Interviewer: The target is the TonB C-terminal domain-containing protein from Acidihalobacter ferrooxydans: MPGVIQQERAHRVAMYMREVDGILGHSLRIQRVQDEAAKMKEAGHPVPLSTGWCDAVAVVRYDGKVVGVRDTQCASQELESEMRRAIMNASPLPPPPLIDHKEAYVYVRLYAPVATPGVDGN

The starting minibinder is: MNNEEKLSELFKLLRELNPGLPGKDEVPIYYSEEKKEFFFYVESPDKKKKKEIEKKILKIINA

Predicted starting complex, target first:
């Protein structure tokens, strides 16, 4: 394999992953604020959001549309539901790099600790 | 192994490689519907680690 070409391709993918991670993190923050407000309205008092690790896979079409979320494994079902919504609501993402064909998909893993909104910067 | 099983094994592998630091050594998995096959690109400053990751991913893809 030509080392220079392979490094450039891998670098483009790494830059894409950093950009997507930022977009999805922002979407999750918005989703959790909305969910906290909805839970408070339904309950009539503050209800804490779930926290913990979350792992999910976004399915991203060649054009950046998020067509699904799979393999969601978070600390709770509530967190899994929030993560799935946050990922879907982030559509469209930037188009994935290095797509040779229009019918390609990219499976993008997102995992991170998820904390209470506004307490520690999450 | 069918494609769903391959995806499950691939993300299990990737989680083991990056158990708590997202973004480093992440390898998005590409799938071509036209070719019915997966492909991927690995970035790592450690050439030995890169080759080990590529070998493990290829073993799963070709299973």
């Amino acid at each position: 394999m030509p080392g220079v070409i392979q490094q450039e391709r891998a670098h483009r993918v790494a830059m894409y992953m950093r950009e997507v991670d930022g977009i999805l993190g922002h979407s999750l923050r918005i989703q959790r604020v909305q969910d906290e407000a909805a839970k408070m309205k339904e309950a009539g008092h503050p209800v804490p959001l779930s926290t913990g690790w979350c792992d999910a896979v976004a399915v991203v079409r060649y054009d950046g549309k998020v067509v699904g979320v799979r393999d969601t494994q978070c600390a709770s079902q509530e967190l899994e539901s929030e993560m799935r919504r946050a990922i879907m609501n982030a559509s469209p993402l930037p188009p994935p790099p290095l797509i040779d064909h229009k019918e390609a998909y990219v499976y993008v893993r997102l995992y991170a600790p998820v904390a209470t909104p506004g307490v520690d910067g999450n | 192994m069918n494609n769903e099983e391959k995806l499950s094994e691939l993300f299990k592998l990737l989680r083991e490689l990056n158990p708590g630091l997202p973004g480093k050594d992440e390898v998005p998995i590409y799938y071509s519907e036209e070719k019915k096959e997966f492909f991927f690109y690995v970035e790592s400053p450690d050439k030995k680690k890169k080759k080990e990751i590529e070998k493990k991913i290829l073993k799963i893809i070709n299973a």

Designer: All structures and binding outcomes here are computed predictions, untested by experiment.

Interviewer: What's the likely effect of Asn18→Glu in the binder?

Designer: Likely no real change. This loop residue only grazes target Arg109 and Tyr111. Glutamate still grazes Arg109 without forming a salt bridge, so the starting sequence remains the working design.

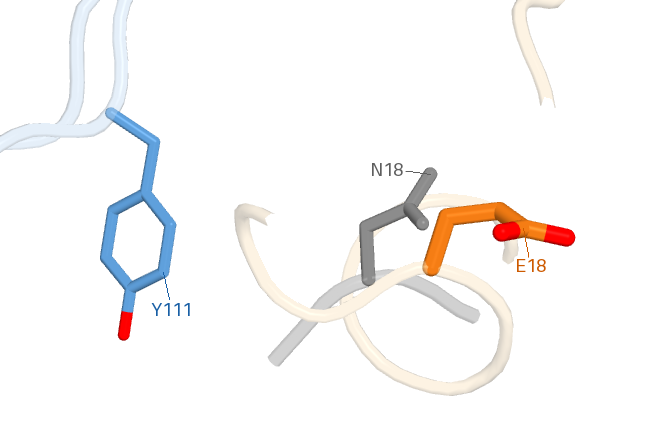
Asn18→Glu near target Tyr111, with the old side chain gray, the new one orange and target residues blue. The close-ups each come from a single predicted structure, whose polar contacts are dashed; a bond that most other predictions lack is treated as absent in the text.

Interviewer: Are Pro19→Ile, Tyr31→Phe and Lys35→Trp bad news for binding?

Designer: Yes, very bad, by prediction. Tyr31 pairs its backbone with target Tyr105, while the two loop residues make little contact. The variant has no reliable bound structure, so the cause stays unclear.

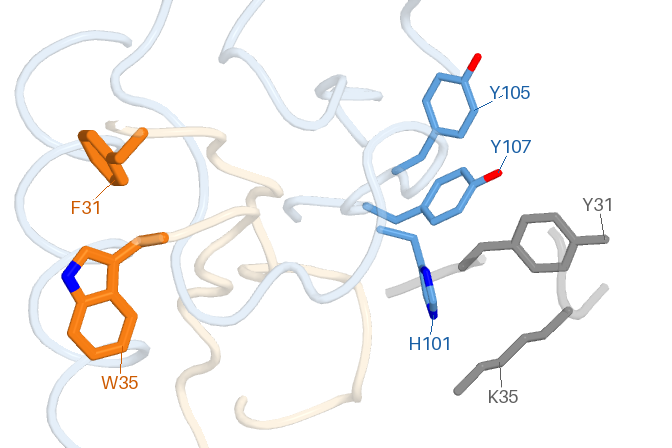
Tyr31→Phe and Lys35→Trp overlaid on the earlier pose, near target His101, Tyr105 and Tyr107.

Interviewer: Is complex formation favored or disfavored by Pro28→His, Tyr30→Met and Lys35→Glu?

Designer: Favored in the model, and this becomes the working design. In the binder's first strand, His28 keeps target Met17 but loses Val13. Flexible Met30 trades tyrosine's hydrogen bond to target Pro97 for packing against Pro97 and Ala104. The binder shifts, and its Glu26 gains a salt bridge to target Arg18. No single substitution can take the credit.

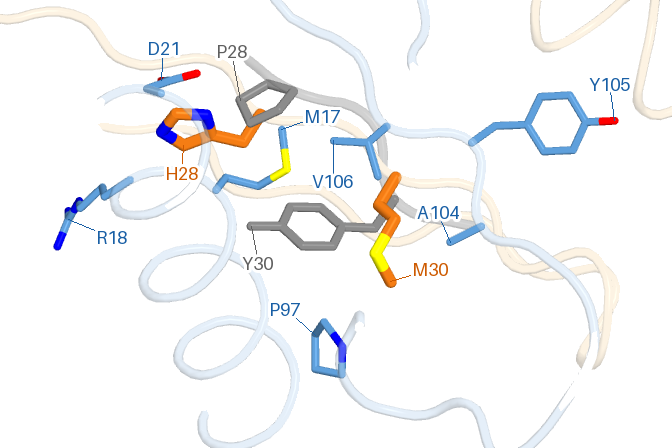
Tyr30→Met and Pro28→His near target Met17, Pro97 and Val106, with the old binder overlaid on the new pose.

Interviewer: Would Ser32→Val help or hurt the interaction?

Designer: Neither, really, as predicted. Valine rests against target Ile99, which serine only brushes, but that hydrophobic contact apparently adds little. Serine stays.

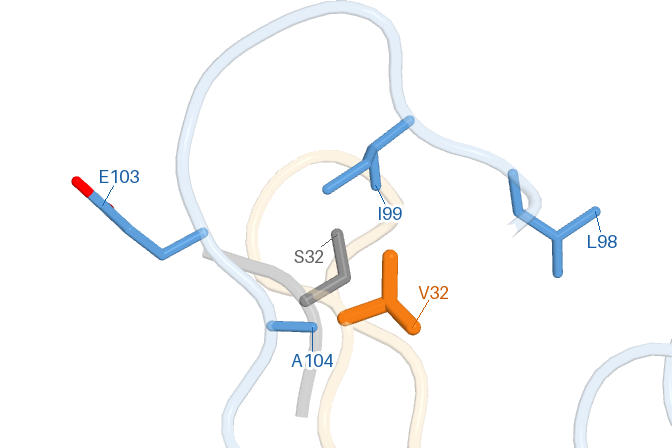
Ser32→Val near target Ile99, Glu103 and Ala104.

Interviewer: Is binding enhanced by the variant with Ile29→Val, Ser32→Gly and Glu33→Ser?

Designer: Yes, predicted binding is greatly enhanced, and all three carry forward. Val29 keeps the backbone bond to target Tyr107. Ser33 adds hydrogen bonds to target Glu103, and binder Glu34 gains a salt bridge to target Lys102. Removing a negative charge beside Glu103 may help, though the three effects aren't separated.

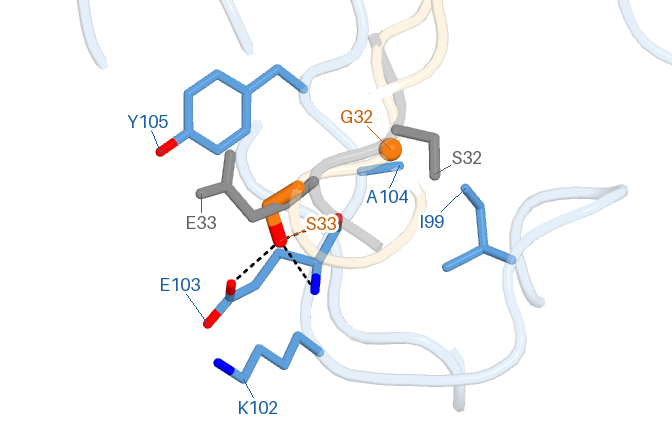
Glu33→Ser and Ser32→Gly near target Lys102, Glu103 and Tyr105.

Interviewer: What's the likely effect of Phe11→Tyr?

Designer: Likely a gain in binding, and it joins the working design. This ring on the binder's first helix still lies against target Val57 and Tyr107 and now reaches Asp71, a polar neighbor that plausibly suits the hydroxyl. Binder Arg15 also gains bonds to target Asp55 and Asp71.

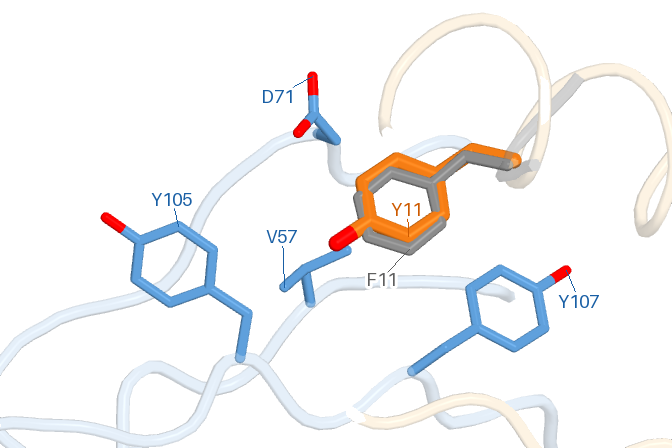
Phe11→Tyr near target Val57, Asp71 and Tyr107.

Interviewer: Are Leu14→Phe, Arg15→Leu and Phe38→Glu bad news?

Designer: Yes, a large loss is predicted, with no credible complex. Leucine cannot reproduce Arg15's salt bridge to target Asp55. Phe38 has no lasting target contact, so a charge there might disturb the binder's own fold.

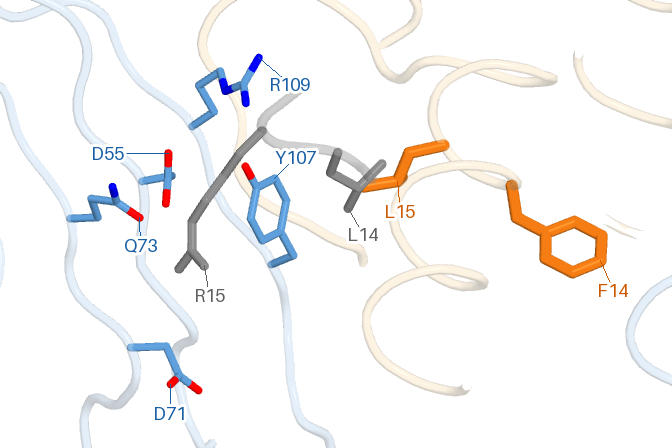
Arg15→Leu and Leu14→Phe overlaid on the earlier pose, near target Asp55 and Tyr107.

Interviewer: Is complex formation favored or disfavored by Tyr41→Val?

Designer: Neither, in the model, so tyrosine stays. From the binder's second strand, both residues cover target Ala10 and Ala14, and valine adds Val13. A large ring seems unnecessary against this helix.

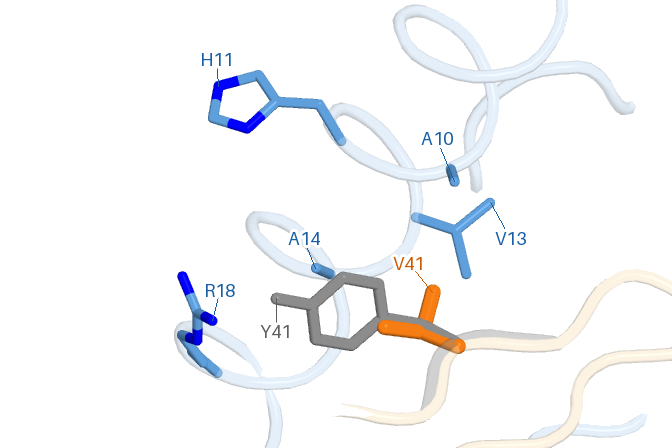
Tyr41→Val near target Ala10, Val13 and Ala14.

Interviewer: Would Ser33→Asp, Glu35→Asp and Phe40→Leu help or hurt?

Designer: Hurt, the prediction says. Asp33 puts a negative charge beside target Glu103, and the shorter Asp35 loses its hold on target Ile99 and Asp100. Either could contribute.

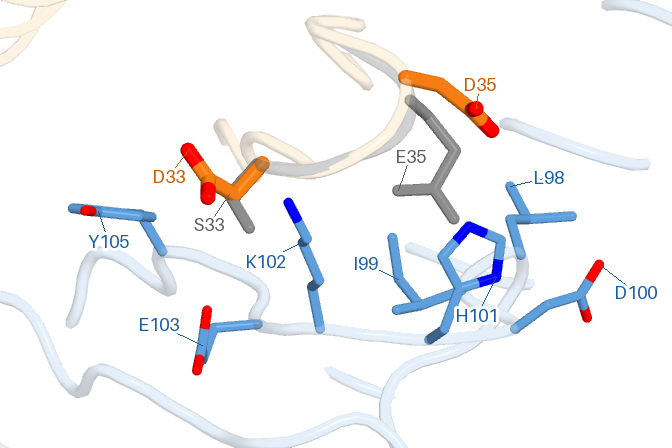
Ser33→Asp and Glu35→Asp near target Ile99, Asp100 and Glu103.

Interviewer: Is binding enhanced by Asn62→Gln?

Designer: No, predicted binding is essentially unaltered. Neither amide, on the binder's second helix, keeps in touch with the target. Asparagine stays.

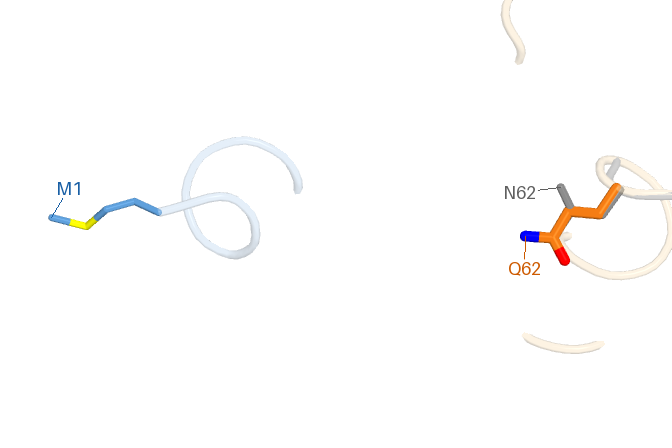
Asn62→Gln, shown with target Met1.

Interviewer: What's the likely effect of Ser33→Gln?

Designer: Likely no real change, and serine stays. Glutamine keeps only the backbone pairing with target Glu103, which suggests serine's extra hydrogen bonds are dispensable.

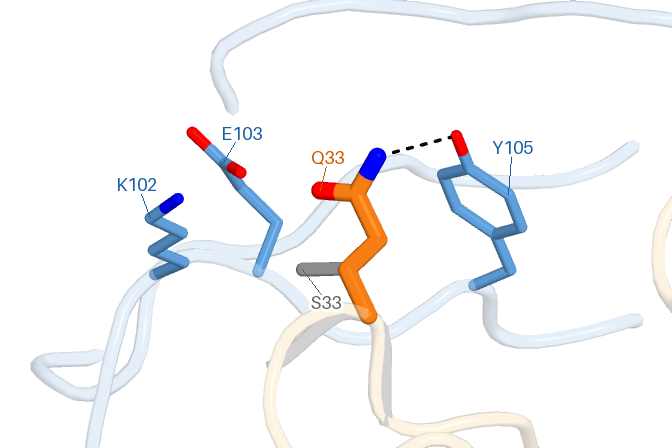
Ser33→Gln near target Lys102, Glu103 and Tyr105.

Interviewer: Is Met30→Pro bad news?

Designer: Yes, predicted binding falls sharply, and no dependable pose emerges. Methionine nestles among target Pro97, Ile99, Ala104 and Val106. Proline lacks that reach and a backbone NH, so it probably disrupts both the packing and the binder's strand.

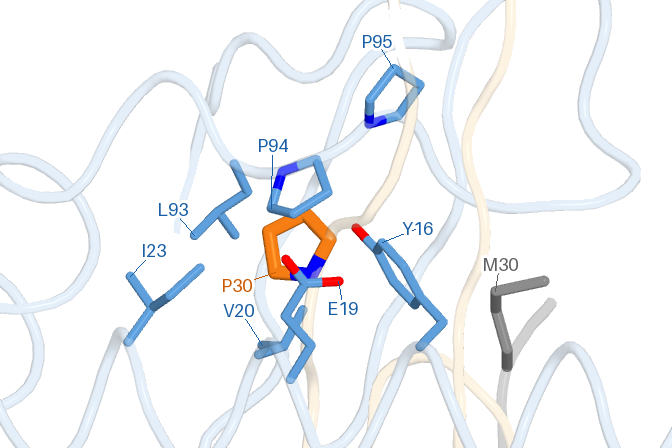
Met30→Pro overlaid on the earlier pose, with target Tyr16, Val20 and Pro95.

Interviewer: Is complex formation favored or disfavored by Tyr31→Gln?

Designer: Strongly disfavored in the model. Backbone pairing and packing with target Tyr105 persist, but binder Leu7 loses that tyrosine and binder Met30 loses target Ile99. The ring may help position its neighbors.

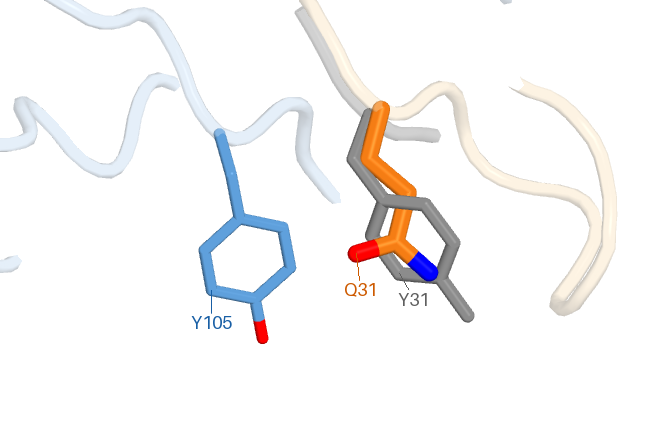
Tyr31→Gln beside target Tyr105.

Interviewer: Would Tyr31→Phe alone help or hurt?

Designer: It is predicted to hurt badly, so a ring isn't enough. Contact with target Tyr105 survives, but Met30 again loses target Ile99, and binder Glu26 loses its salt bridge. Ring and hydroxyl both seem necessary, though the contacts don't explain the hydroxyl's role.

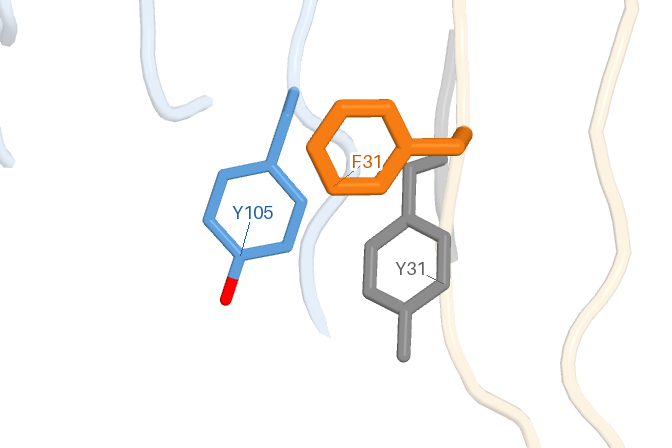
Tyr31→Phe beside target Tyr105.

Interviewer: Is binding enhanced by the variant with Leu14→Phe, Arg15→Phe and Gly20→Ala?

Designer: No, predicted binding is greatly diminished. Phe14 touches more of the target than leucine does, but Phe15 forfeits the bonds to target Asp55 and Asp71. Added bulk may be poor compensation at this acidic patch.

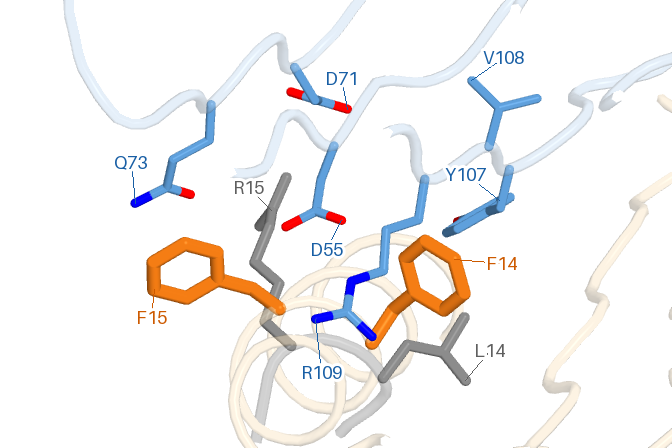
Arg15→Phe and Leu14→Phe near target Asp55, Asp71 and Tyr107.

Interviewer: What's the likely effect of Phe40→Leu alone?

Designer: Likely no real change, so it isn't kept. Both residues merely skim target Ala10. That points to one or both aspartates in the earlier variant containing Leu40.

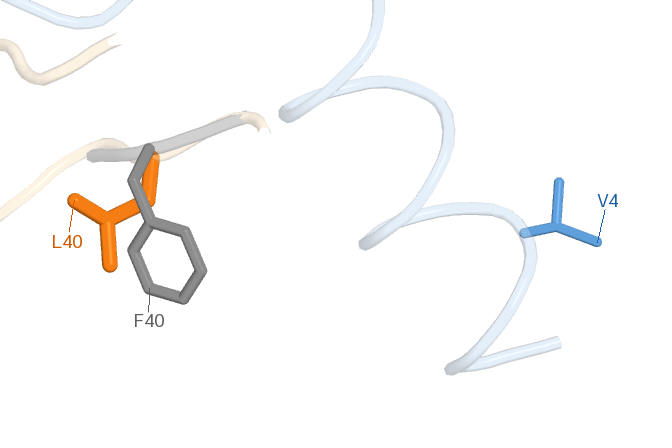
Phe40→Leu, shown with target Val4.

Interviewer: Are Tyr11→Phe, Met30→Phe and Ser33→Gly bad news?

Designer: Yes, a large loss is expected. Phe11 gives up target Asp71, Phe30 exchanges target Ala104 for Val13, and Gly33 keeps only its backbone pairing. Undoing the helpful Tyr11 probably accounts for some of it.

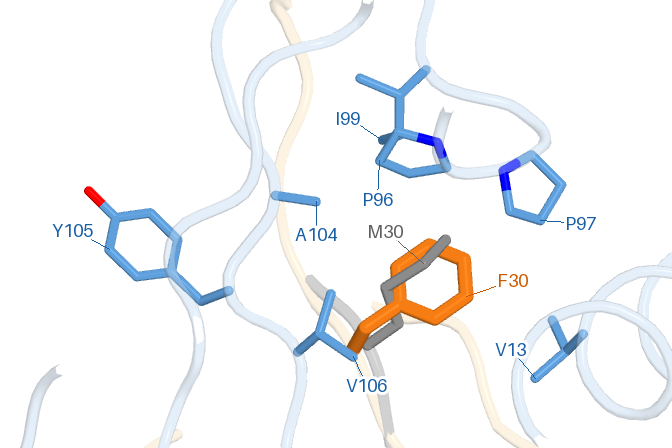
Met30→Phe near target Val13, Pro97, Ile99 and Val106.

Interviewer: Is complex formation favored or disfavored by Gly23→Pro?

Designer: Favored, by prediction, and it enters the working design. Glycine has no stable contact, and proline only brushes target Trp53. However, binder Leu21 now meets target Tyr111 and binder Leu17 bonds to target Arg109, although Arg15's salt bridge goes. Proline may stiffen the loop in a useful shape.

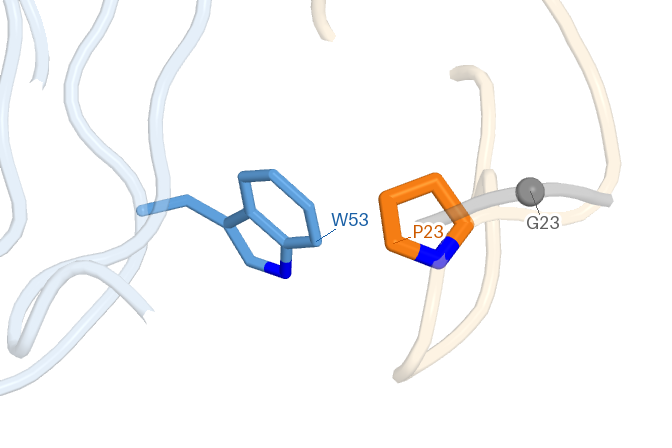
Gly23→Pro near target Trp53, with the old binder overlaid on the new pose.

Interviewer: Would Tyr11→Phe, His28→Pro and Glu35→Lys help or hurt?

Designer: Hurt severely in the prediction, leaving no trustworthy complex. These positions touch target Asp71, Met17 and Ile99, respectively. All three substitutions restore starting residues, suggesting that what a position tolerates depends on its surroundings.

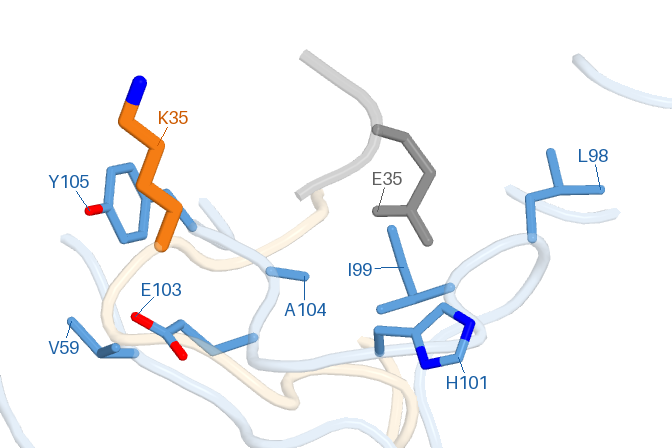
Glu35→Lys overlaid on the earlier pose, near target Leu98, Ile99 and His101.

Interviewer: Which design comes out best?

Designer: The one carrying Phe11→Tyr, Gly23→Pro, Pro28→His, Ile29→Val, Tyr30→Met, Ser32→Gly, Glu33→Ser and Lys35→Glu. Its interface is modelled confidently, and its predicted binding is far better than at the start: MNNEEKLSELYKLLRELNPGLPPKDEVHVMYGSEEKEFFFYVESPDKKKKKEIEKKILKIINA

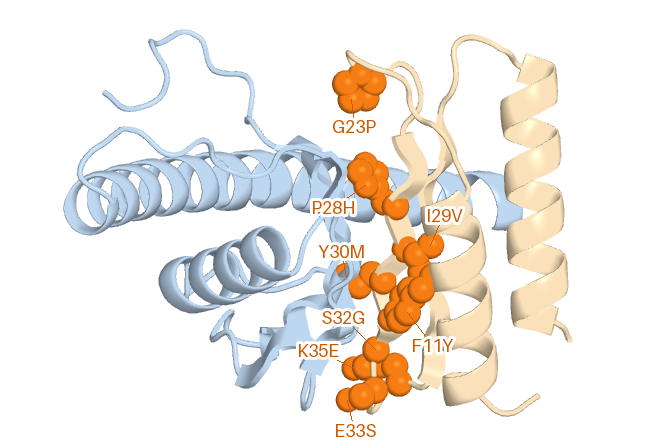
The final complex, with the target pale blue, the binder pale orange and changed side chains as orange spheres.

Interviewer: What does this target want from a binder?

Designer: The predictions favor backbone pairing from binder positions 29, 31 and 33 to target Tyr107, Tyr105 and Glu103. Along that stretch, they favor methionine at 30 against the hydrophobic patch, tyrosine at 31 and a neutral polar residue at 33. Glutamates at 26 and 34 meet target Arg18 and Lys102.

On the binder's first helix, they favor Tyr11 and Leu14 against target Tyr107, with Arg15 facing the acidic patch and proline at 23 in the following loop. Binder positions 18, 40, 41 and 62 look tolerant.

They argue against proline at 30 and phenylalanine or glutamine at 31. Less certainly, because those substitutions come in groups, they disfavor hydrophobic residues at 15 and negative charge at 33.